# Designing a minibinder against a Marinospirillum ferredoxin

A valine sits just ahead of a cysteine in a cysteine-rich loop of the ferredoxin from Marinospirillum, presenting a branched, nonpolar side chain. It belongs to a site made almost entirely of loops, with histidines and charged residues nearby. We follow an 85-residue helical minibinder against this site, comparing each mutant with the working design, meaning the best one so far. All structures and binding effects are computed estimates that would still need testing in the laboratory.

Target sequence: MALLWVGATKLSAAATQPLLDSLQAGGLAWRESCRNGVCGVCACQLIRGQIDYRGRQPHALDAKERKQGKILPCIAYPASEQLEISSPAHPLNSLPLSSL

Starting binder: GPVEEVLRSPEVQEMLRRMARALREERRRGLRSFLRLSRLQMEAIVVFLRRDFPDYARDPRLFRRIVRAVFREFFRQFEREEFLQ

The two are predicted to dock like this:
């Protein structure tokens, strides 16, 4: 069980599931869509710690983004005892059709 | 109209750009890999559109038109970026 920090919020992250599952179980409203690494909606920044995609491919991230620490929580597993990630930095917003 | 509104969405355009780049990279691994990824991407596009445009998704005929238009734009970007910049 890893410790997962999102700002001031501390959560438990089981190594048996992707970070997204732990974020949602911890009560955070995290943007997500495909859950398989192809759309990029869940993307955020890894500030500290390590992740492991366990053979899954983070197709939505290019090489520069990966080098700069962007991750996909929908397919990223904890690979260190402590992790810190940003809130979703990706500007993919839900646009309520009634507001347009 | 609704089709144009969806296509003008910055979030839609960003998703398509990421997917087109990824599909170009996967193409180098062969036809089987390309077809597998493109299928997953088209499924992800539909899920995204249902979540981000729920009122349009409630109208099946309109939604089908939107999905077709977005798929058309996706593959156009995939082909265009192969030769640009």
């Amino acid at each position: 069980m890893a410790l997962l920090w999102v700002g001031a919020t501390k959560l438990s992250a089981a190594a048996t599931q992707p970070l997204l599952d732990s974020l949602q179980a911890g009560g955070l409203a995290w943007r997500e869509s495909c859950r398989n690494g192809v759309c990029g909606v869940c993307a955020c920044q890894l500030i500290r710690g390590q992740i492991d995609y366990r053979g899954r491919q983070p197709h939505a991230l290019d090489a520069k983004e990966r080098k700069q620490g962007k991750i996909l929580p929908c397919i990223a597993y904890p690979a260190s005892e402590q992790l810190e990630i940003s809130s979703p930095a990706h500007p993919l917003n839900s646009l309520p059709l009634s507001s347009l | 109209g609704p089709v144009e509104e969806v296509l003008r969405s910055p979030e839609v355009q960003e998703m398509l750009r990421r997917m087109a780049r990824a599909l170009r990279e996967e193409r180098r691994r062969g036809l089987r890999s390309f077809l597998r990824l493109s299928r997953l991407q088209m499924e992800a596009i539909v899920v995204f559109l249902r979540r981000d445009f729920p009122d349009y998704a409630r109208d099946p005929r309109l939604f089908r038109r939107i999905v077709r238009a977005v798929f058309r734009e996706f593959f156009r970007q995939f082909e265009r970026e192969e030769f640009l910049q």

At the outset, binder helix 2 faces the target's Val38 and Cys39, the stretch from His59 to Asp62, and Glu65. Binder helix 3 runs along target Arg31, Glu32 and Ser33 and also reaches Val41 and His59.

## The histidine flanks of the site

The first mutant, Glu26→Lys in helix 2, underperforms badly in silico. Binder Glu26 only grazes target His59, yet with lysine there the complex cannot be modelled with confidence. Charge reversal may disturb the local electrostatics or the binder's own helix, but so faint a contact does not explain the size of the loss.

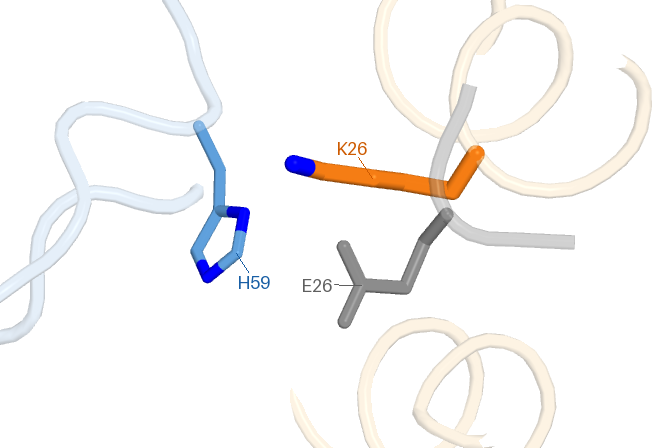
Glu26→Lys beside target His59, with the old side chain in gray, the new one in orange and target residues in blue. In every panel, a dashed line is a polar contact in that particular model; the discussion ignores those that don't recur across predictions.

Glu11→Gln, at the other end of helix 2, performs about as well as the working design. The glutamate brushes target Leu95, and the glutamine brushes target Arg31 instead. Removing the charge while keeping a long polar side chain seems to matter little, and Glu11 stays.

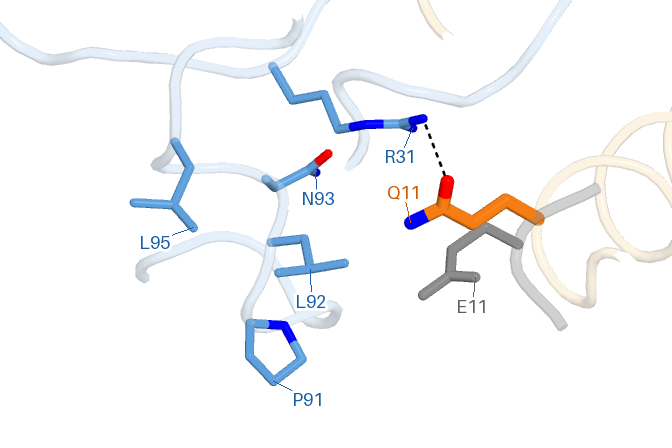
Glu11→Gln with target Arg31, Leu92 and Leu95.

With Leu37→Gly in helix 3, the binder underperforms by a wide margin. Leu37 rests against target His59, whereas the glycine mutant has no reliable placement. Glycine offers no side chain to cover the ring and favors helices poorly, so both packing and fold may suffer.

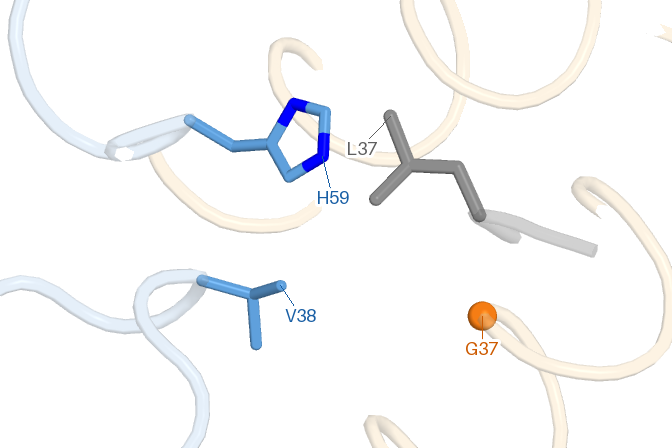
Leu37→Gly near target Val38 and His59.

Pairing Glu14→Asp in helix 2 with Phe53→Tyr in a binder loop leaves the predicted performance essentially unchanged. Neither position holds a steady target contact before or after, which fits the flat result. Neither substitution is kept.

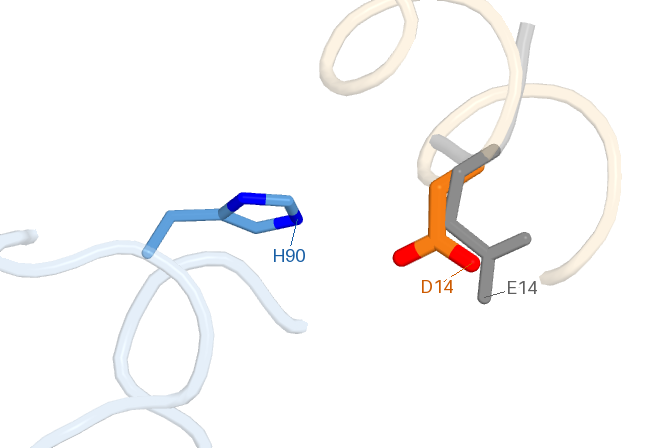
Glu14→Asp near target His90.

## Helix 3 and the loop that follows it

The double mutant Arg51→Trp and Asp52→Gln underperforms in silico. In the working design, binder Arg51 forms a salt bridge and a backbone hydrogen bond with target Glu32, while binder Asp52 pairs with target Arg31. The mutant removes both charges and its pose is uncertain. Lost charge pairing is a plausible cause, as is the bulk of tryptophan, but the two substitutions cannot be judged separately.

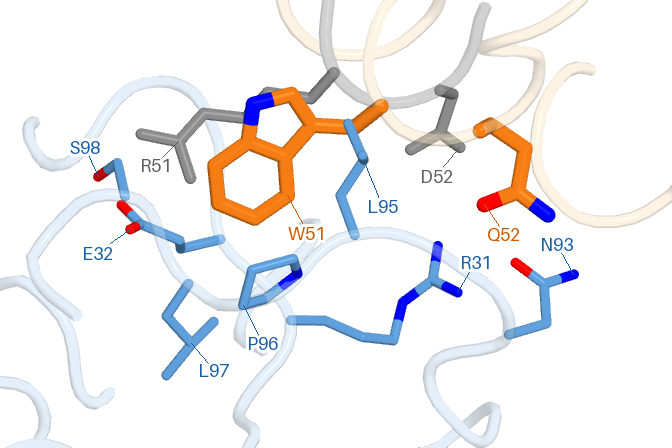
Arg51→Trp and Asp52→Gln with target Arg31, Glu32 and the segment around Leu95.

Combining Leu37→Val, Gln41→Tyr, Arg51→Lys and Asp55→Ala gives a mutant that underperforms severely. No dependable complex emerges. Valine shortens the side chain that meets target His59, tyrosine adds bulk where glutamine skims target Val38, and lysine keeps the charge facing target Glu32 but changes its geometry. Binder Asp55 has no steady contact to lose. Any of these changes could contribute.

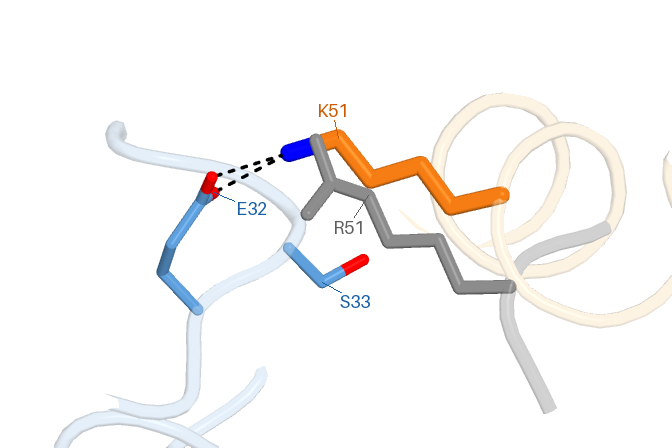
Arg51→Lys beside target Glu32 and Ser33.

Phe53→Leu with Pro54→Arg, just beyond helix 3, comes out level with the working design. Neither original residue engages the target steadily. The new leucine lies against target Leu95 and Leu97, the arginine finds no partner, and binder Glu11 gains a hydrogen bond to target Ser94. Added contacts need not improve a prediction, and the starting sequence remains the working design.

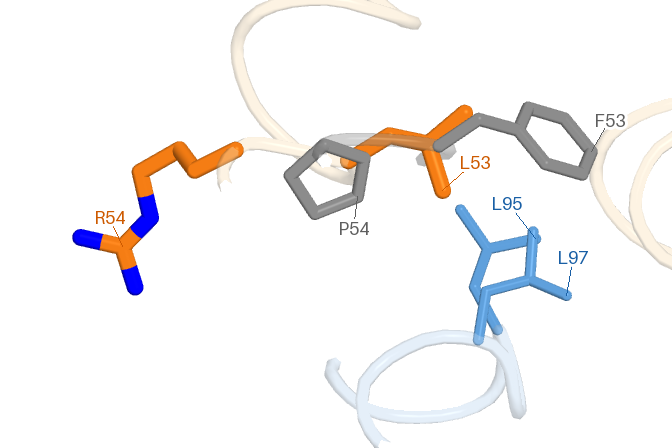
Phe53→Leu and Pro54→Arg with target Leu95 and Leu97.

A mutant carrying Glu5→Trp, Ala22→Arg, Gln41→Ile and Phe48→Pro underperforms heavily in silico. Its position on the target is unresolved. Binder Phe48 normally touches target Val41 and hydrogen-bonds through its backbone to target Ser33, an arrangement that proline could upset by distorting helix 3. Arginine may also crowd target His59, where the small Ala22 fits. Glu5 and Gln41 have little or no target contact, but no single culprit is isolated.

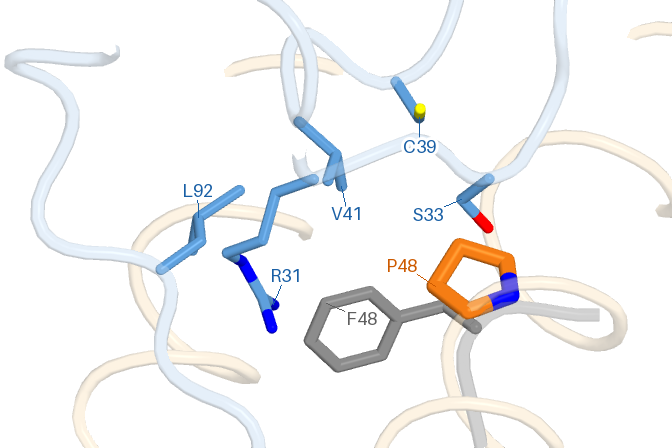
Phe48→Pro, laid onto the earlier design's pose, with target Arg31, Ser33 and Val41.

## The surface around target Val41 and His90

Glu11→Val outperforms the working design in silico. Where glutamate barely reaches target Leu95, valine nestles against target Arg31, Val41 and His90. Its neighbors engage too: binder Glu14 hydrogen-bonds to target His90, Met15 meets target Val41, and the backbone of Ala44 bonds to target Ser33. Since glutamine made no difference here, the benefit probably comes from a compact nonpolar shape rather than from removing the charge alone. Val11 is carried forward.

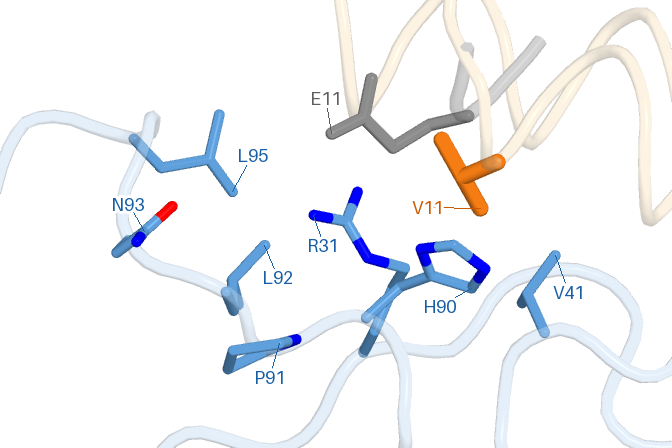
Glu11→Val with target Arg31, Val41 and His90.

Against this new working design, the set Arg18→Gln, Glu26→Asp, Leu37→Ile and Gln41→Asn underperforms sharply. The model gives no trustworthy binding mode. Binder Arg18 had bonded to the backbone of target Ala60 and paired with target Glu65, and glutamine cannot supply that salt bridge. Isoleucine reshapes the side chain lying on target Val38 and His59, while the other two substitutions shorten marginal contacts. The arginine is a reasonable suspect, though an unproven one.

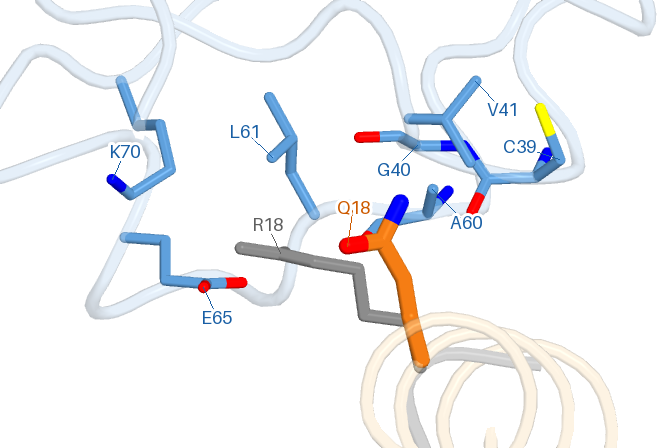
Arg18→Gln, superposed on the earlier design's pose, with target Ala60, Glu65 and Lys70.

Val11→Glu, Ala20→Arg, Arg51→Glu and Gln77→Glu together also underperform by a large margin. Again the binder cannot be placed with any certainty. The reversion gives up the valine's fit against target Arg31, Val41 and His90, and Glu51 puts a negative charge where arginine had bonded to the acidic target Glu32. Both could hurt, whereas binder positions 20 and 77 had no steady target contact.

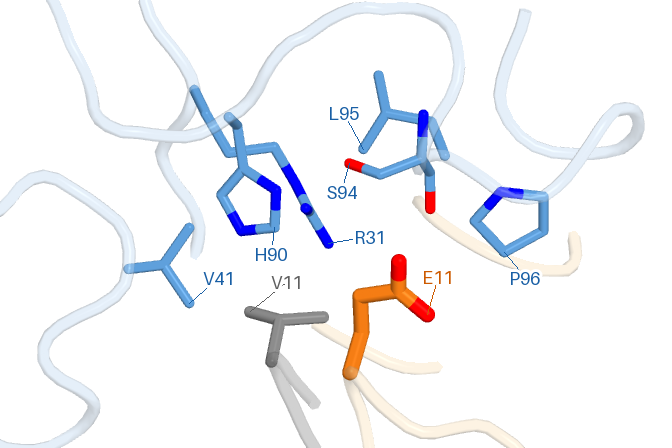
Val11→Glu with target Arg31, Val41 and His90.

The mutant with Glu4→Arg, Glu14→Asp, Phe48→Leu and Gln77→Arg outperforms the working design. Binder Asp14 keeps the hydrogen bond to target His90 and now sits against that residue as well. Leu48 preserves the backbone bond to target Ser33 and the contact with target Val41 using a smaller side chain. The two arginines make no steady target contact, although they raise the binder's net charge. Credit belongs to the set, and all four substitutions are retained.

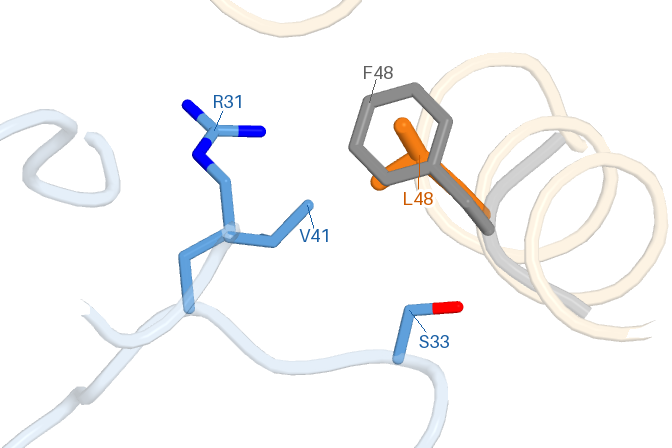
Phe48→Leu with target Arg31, Ser33 and Val41.

Next, Val11→Asp, Gln41→Val, Val47→Ile and Leu48→Phe yield a mutant that underperforms in silico. Asp11 forms a salt bridge with target Arg31, but the valine's packing disappears, along with the contacts from binder Asp14 to target His90 and from binder Met15 to target Val41. Position 41 loosens its hold on target Val38, while positions 47 and 48 keep their partners. New contacts from binder Met19, Arg21 and Arg51 do not compensate. The pattern is consistent with position 11 preferring nonpolar packing to a charge pair.

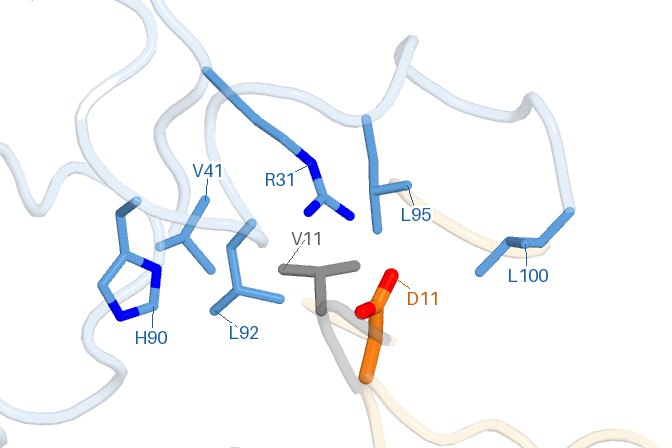
Val11→Asp with target Arg31, Val41 and His90.

## The acidic residues of the target

On its own, Arg21→Glu in helix 2 underperforms drastically. In the working design, binder Arg21 forms salt bridges with target Asp62 and Glu65. Glutamate would face these carboxylates with a negative charge of its own, and the mutant has no well-defined pose. Attraction turned into repulsion is the likely explanation.

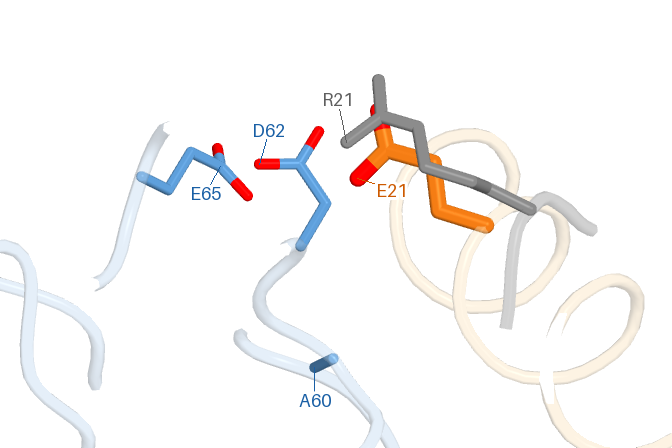
Arg21→Glu, overlaid on the earlier design's pose, with target Ala60, Asp62 and Glu65.

Val47→Thr with Arg51→Ser in helix 3 outperforms the working design in silico. Threonine, similar in shape to valine, stays against target Ser33 and may suit this polar neighbor. Serine gives up the arginine's salt bridge and hydrogen bond to target Glu32 and makes no steady contact, so the contacts do not explain the gain. Arg51 is evidently dispensable in this setting, which cautions against blaming its loss for the earlier multiple mutants. Both substitutions join the working design.

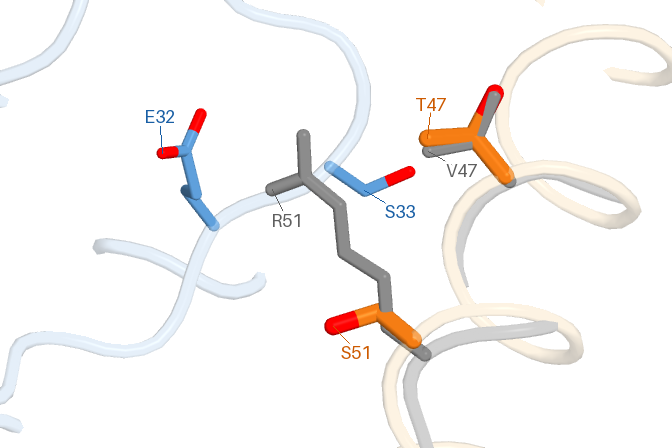
Arg51→Ser and Val47→Thr beside target Glu32 and Ser33.

The single substitution Arg18→Tyr underperforms. Arginine bonds to the backbone of target Ala60 and pairs with target Glu65, despite the like charge of target Lys70 nearby. Tyrosine instead lies against target Gly40, Ala60 and His90 and hydrogen-bonds to the histidine, while binder Leu48 loses touch with target Val41. The ring's new contacts appear to be worth less than those it displaces, so Arg18 stays.

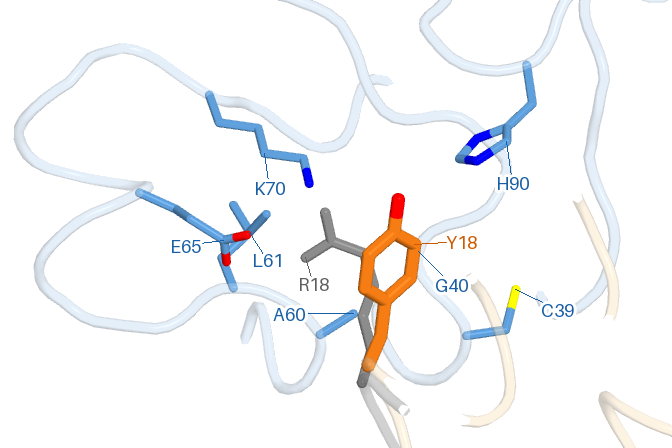
Arg18→Tyr with target Gly40, Ala60, Glu65 and His90.

## The cysteine-rich loop

Leu40→Ile in helix 3 underperforms in silico. Both isomers touch target Val38, so the contacts alone do not account for the difference. Isoleucine branches closer to the backbone, which may fit this surface or the helix less comfortably. Leucine is kept.

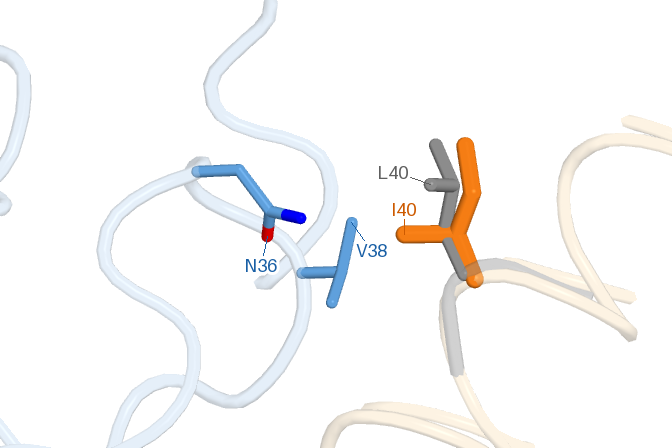
Leu40→Ile beside target Asn36 and Val38.

With Val11→Ile, Met15→Ile, Arg18→Tyr and Leu40→Ile combined, the mutant underperforms greatly. The binder adopts a different pose. Position 11 leaves target Arg31, Val41 and His90 for a glancing contact with Asn36, and position 15 moves from target Cys39 and Val41 to Cys34. Tyr18 lies against target Arg35, and Ile40 trades target Val38 for Cys39, His90 and Leu92. Two of these substitutions were already unfavorable alone, so the effects of Ile11 and Ile15 remain unknown.

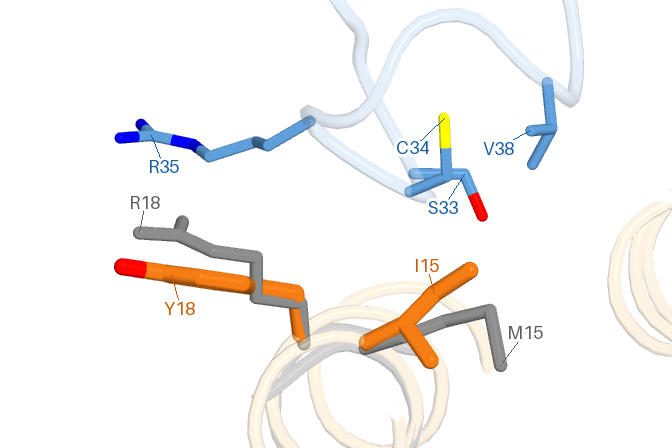
Arg18→Tyr and Met15→Ile, with the old binder laid onto the new pose, near target Ser33, Cys34, Arg35 and Val38.

## The interface as a whole

The best design overall carries Glu4→Arg, Glu11→Val, Glu14→Asp, Val47→Thr, Phe48→Leu, Arg51→Ser and Gln77→Arg. It far outperforms the starting binder in silico, and its interface is predicted with confidence.

Final binder: GPVREVLRSPVVQDMLRRMARALREERRRGLRSFLRLSRLQMEAIVTLLRSDFPDYARDPRLFRRIVRAVFREFFRRFEREEFLQ

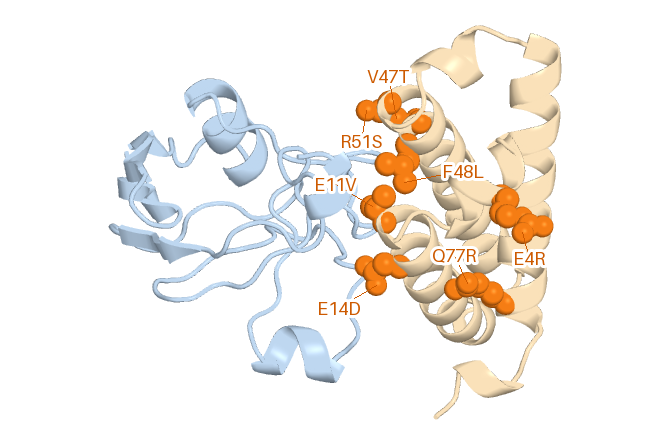
The final complex, with the target in pale blue, the binder in pale orange and the side chains that differ from the start as orange spheres.

Along helix 2, the predictions favor a compact nonpolar valine at binder position 11, against target Arg31, Val41 and His90, and arginines at 18 and 21 to meet the target's Ala60 backbone, Asp62 and Glu65. The best model also has Asp14 bonding to target His90, methionines at 15 and 19 over target Cys39, and a small Ala22 beside target His59, although these are not tested singly.

Along helix 3, they favor leucines at binder positions 37 and 40 to cover target Val38 and His59. An intact helix lets the backbone of Ala44 and Leu48 bond to target Ser33, with Thr47 alongside. Binder Asp52 pairs with target Arg31, while position 51 can be small and polar.

The choices to avoid, on these predictions, are charge reversal at binder positions 21 and 26, tyrosine at 18, glycine at 37 and isoleucine at 40. An acidic residue at 11 is less favorable than valine, and proline within helix 3 is suspect, though it appears only alongside other substitutions.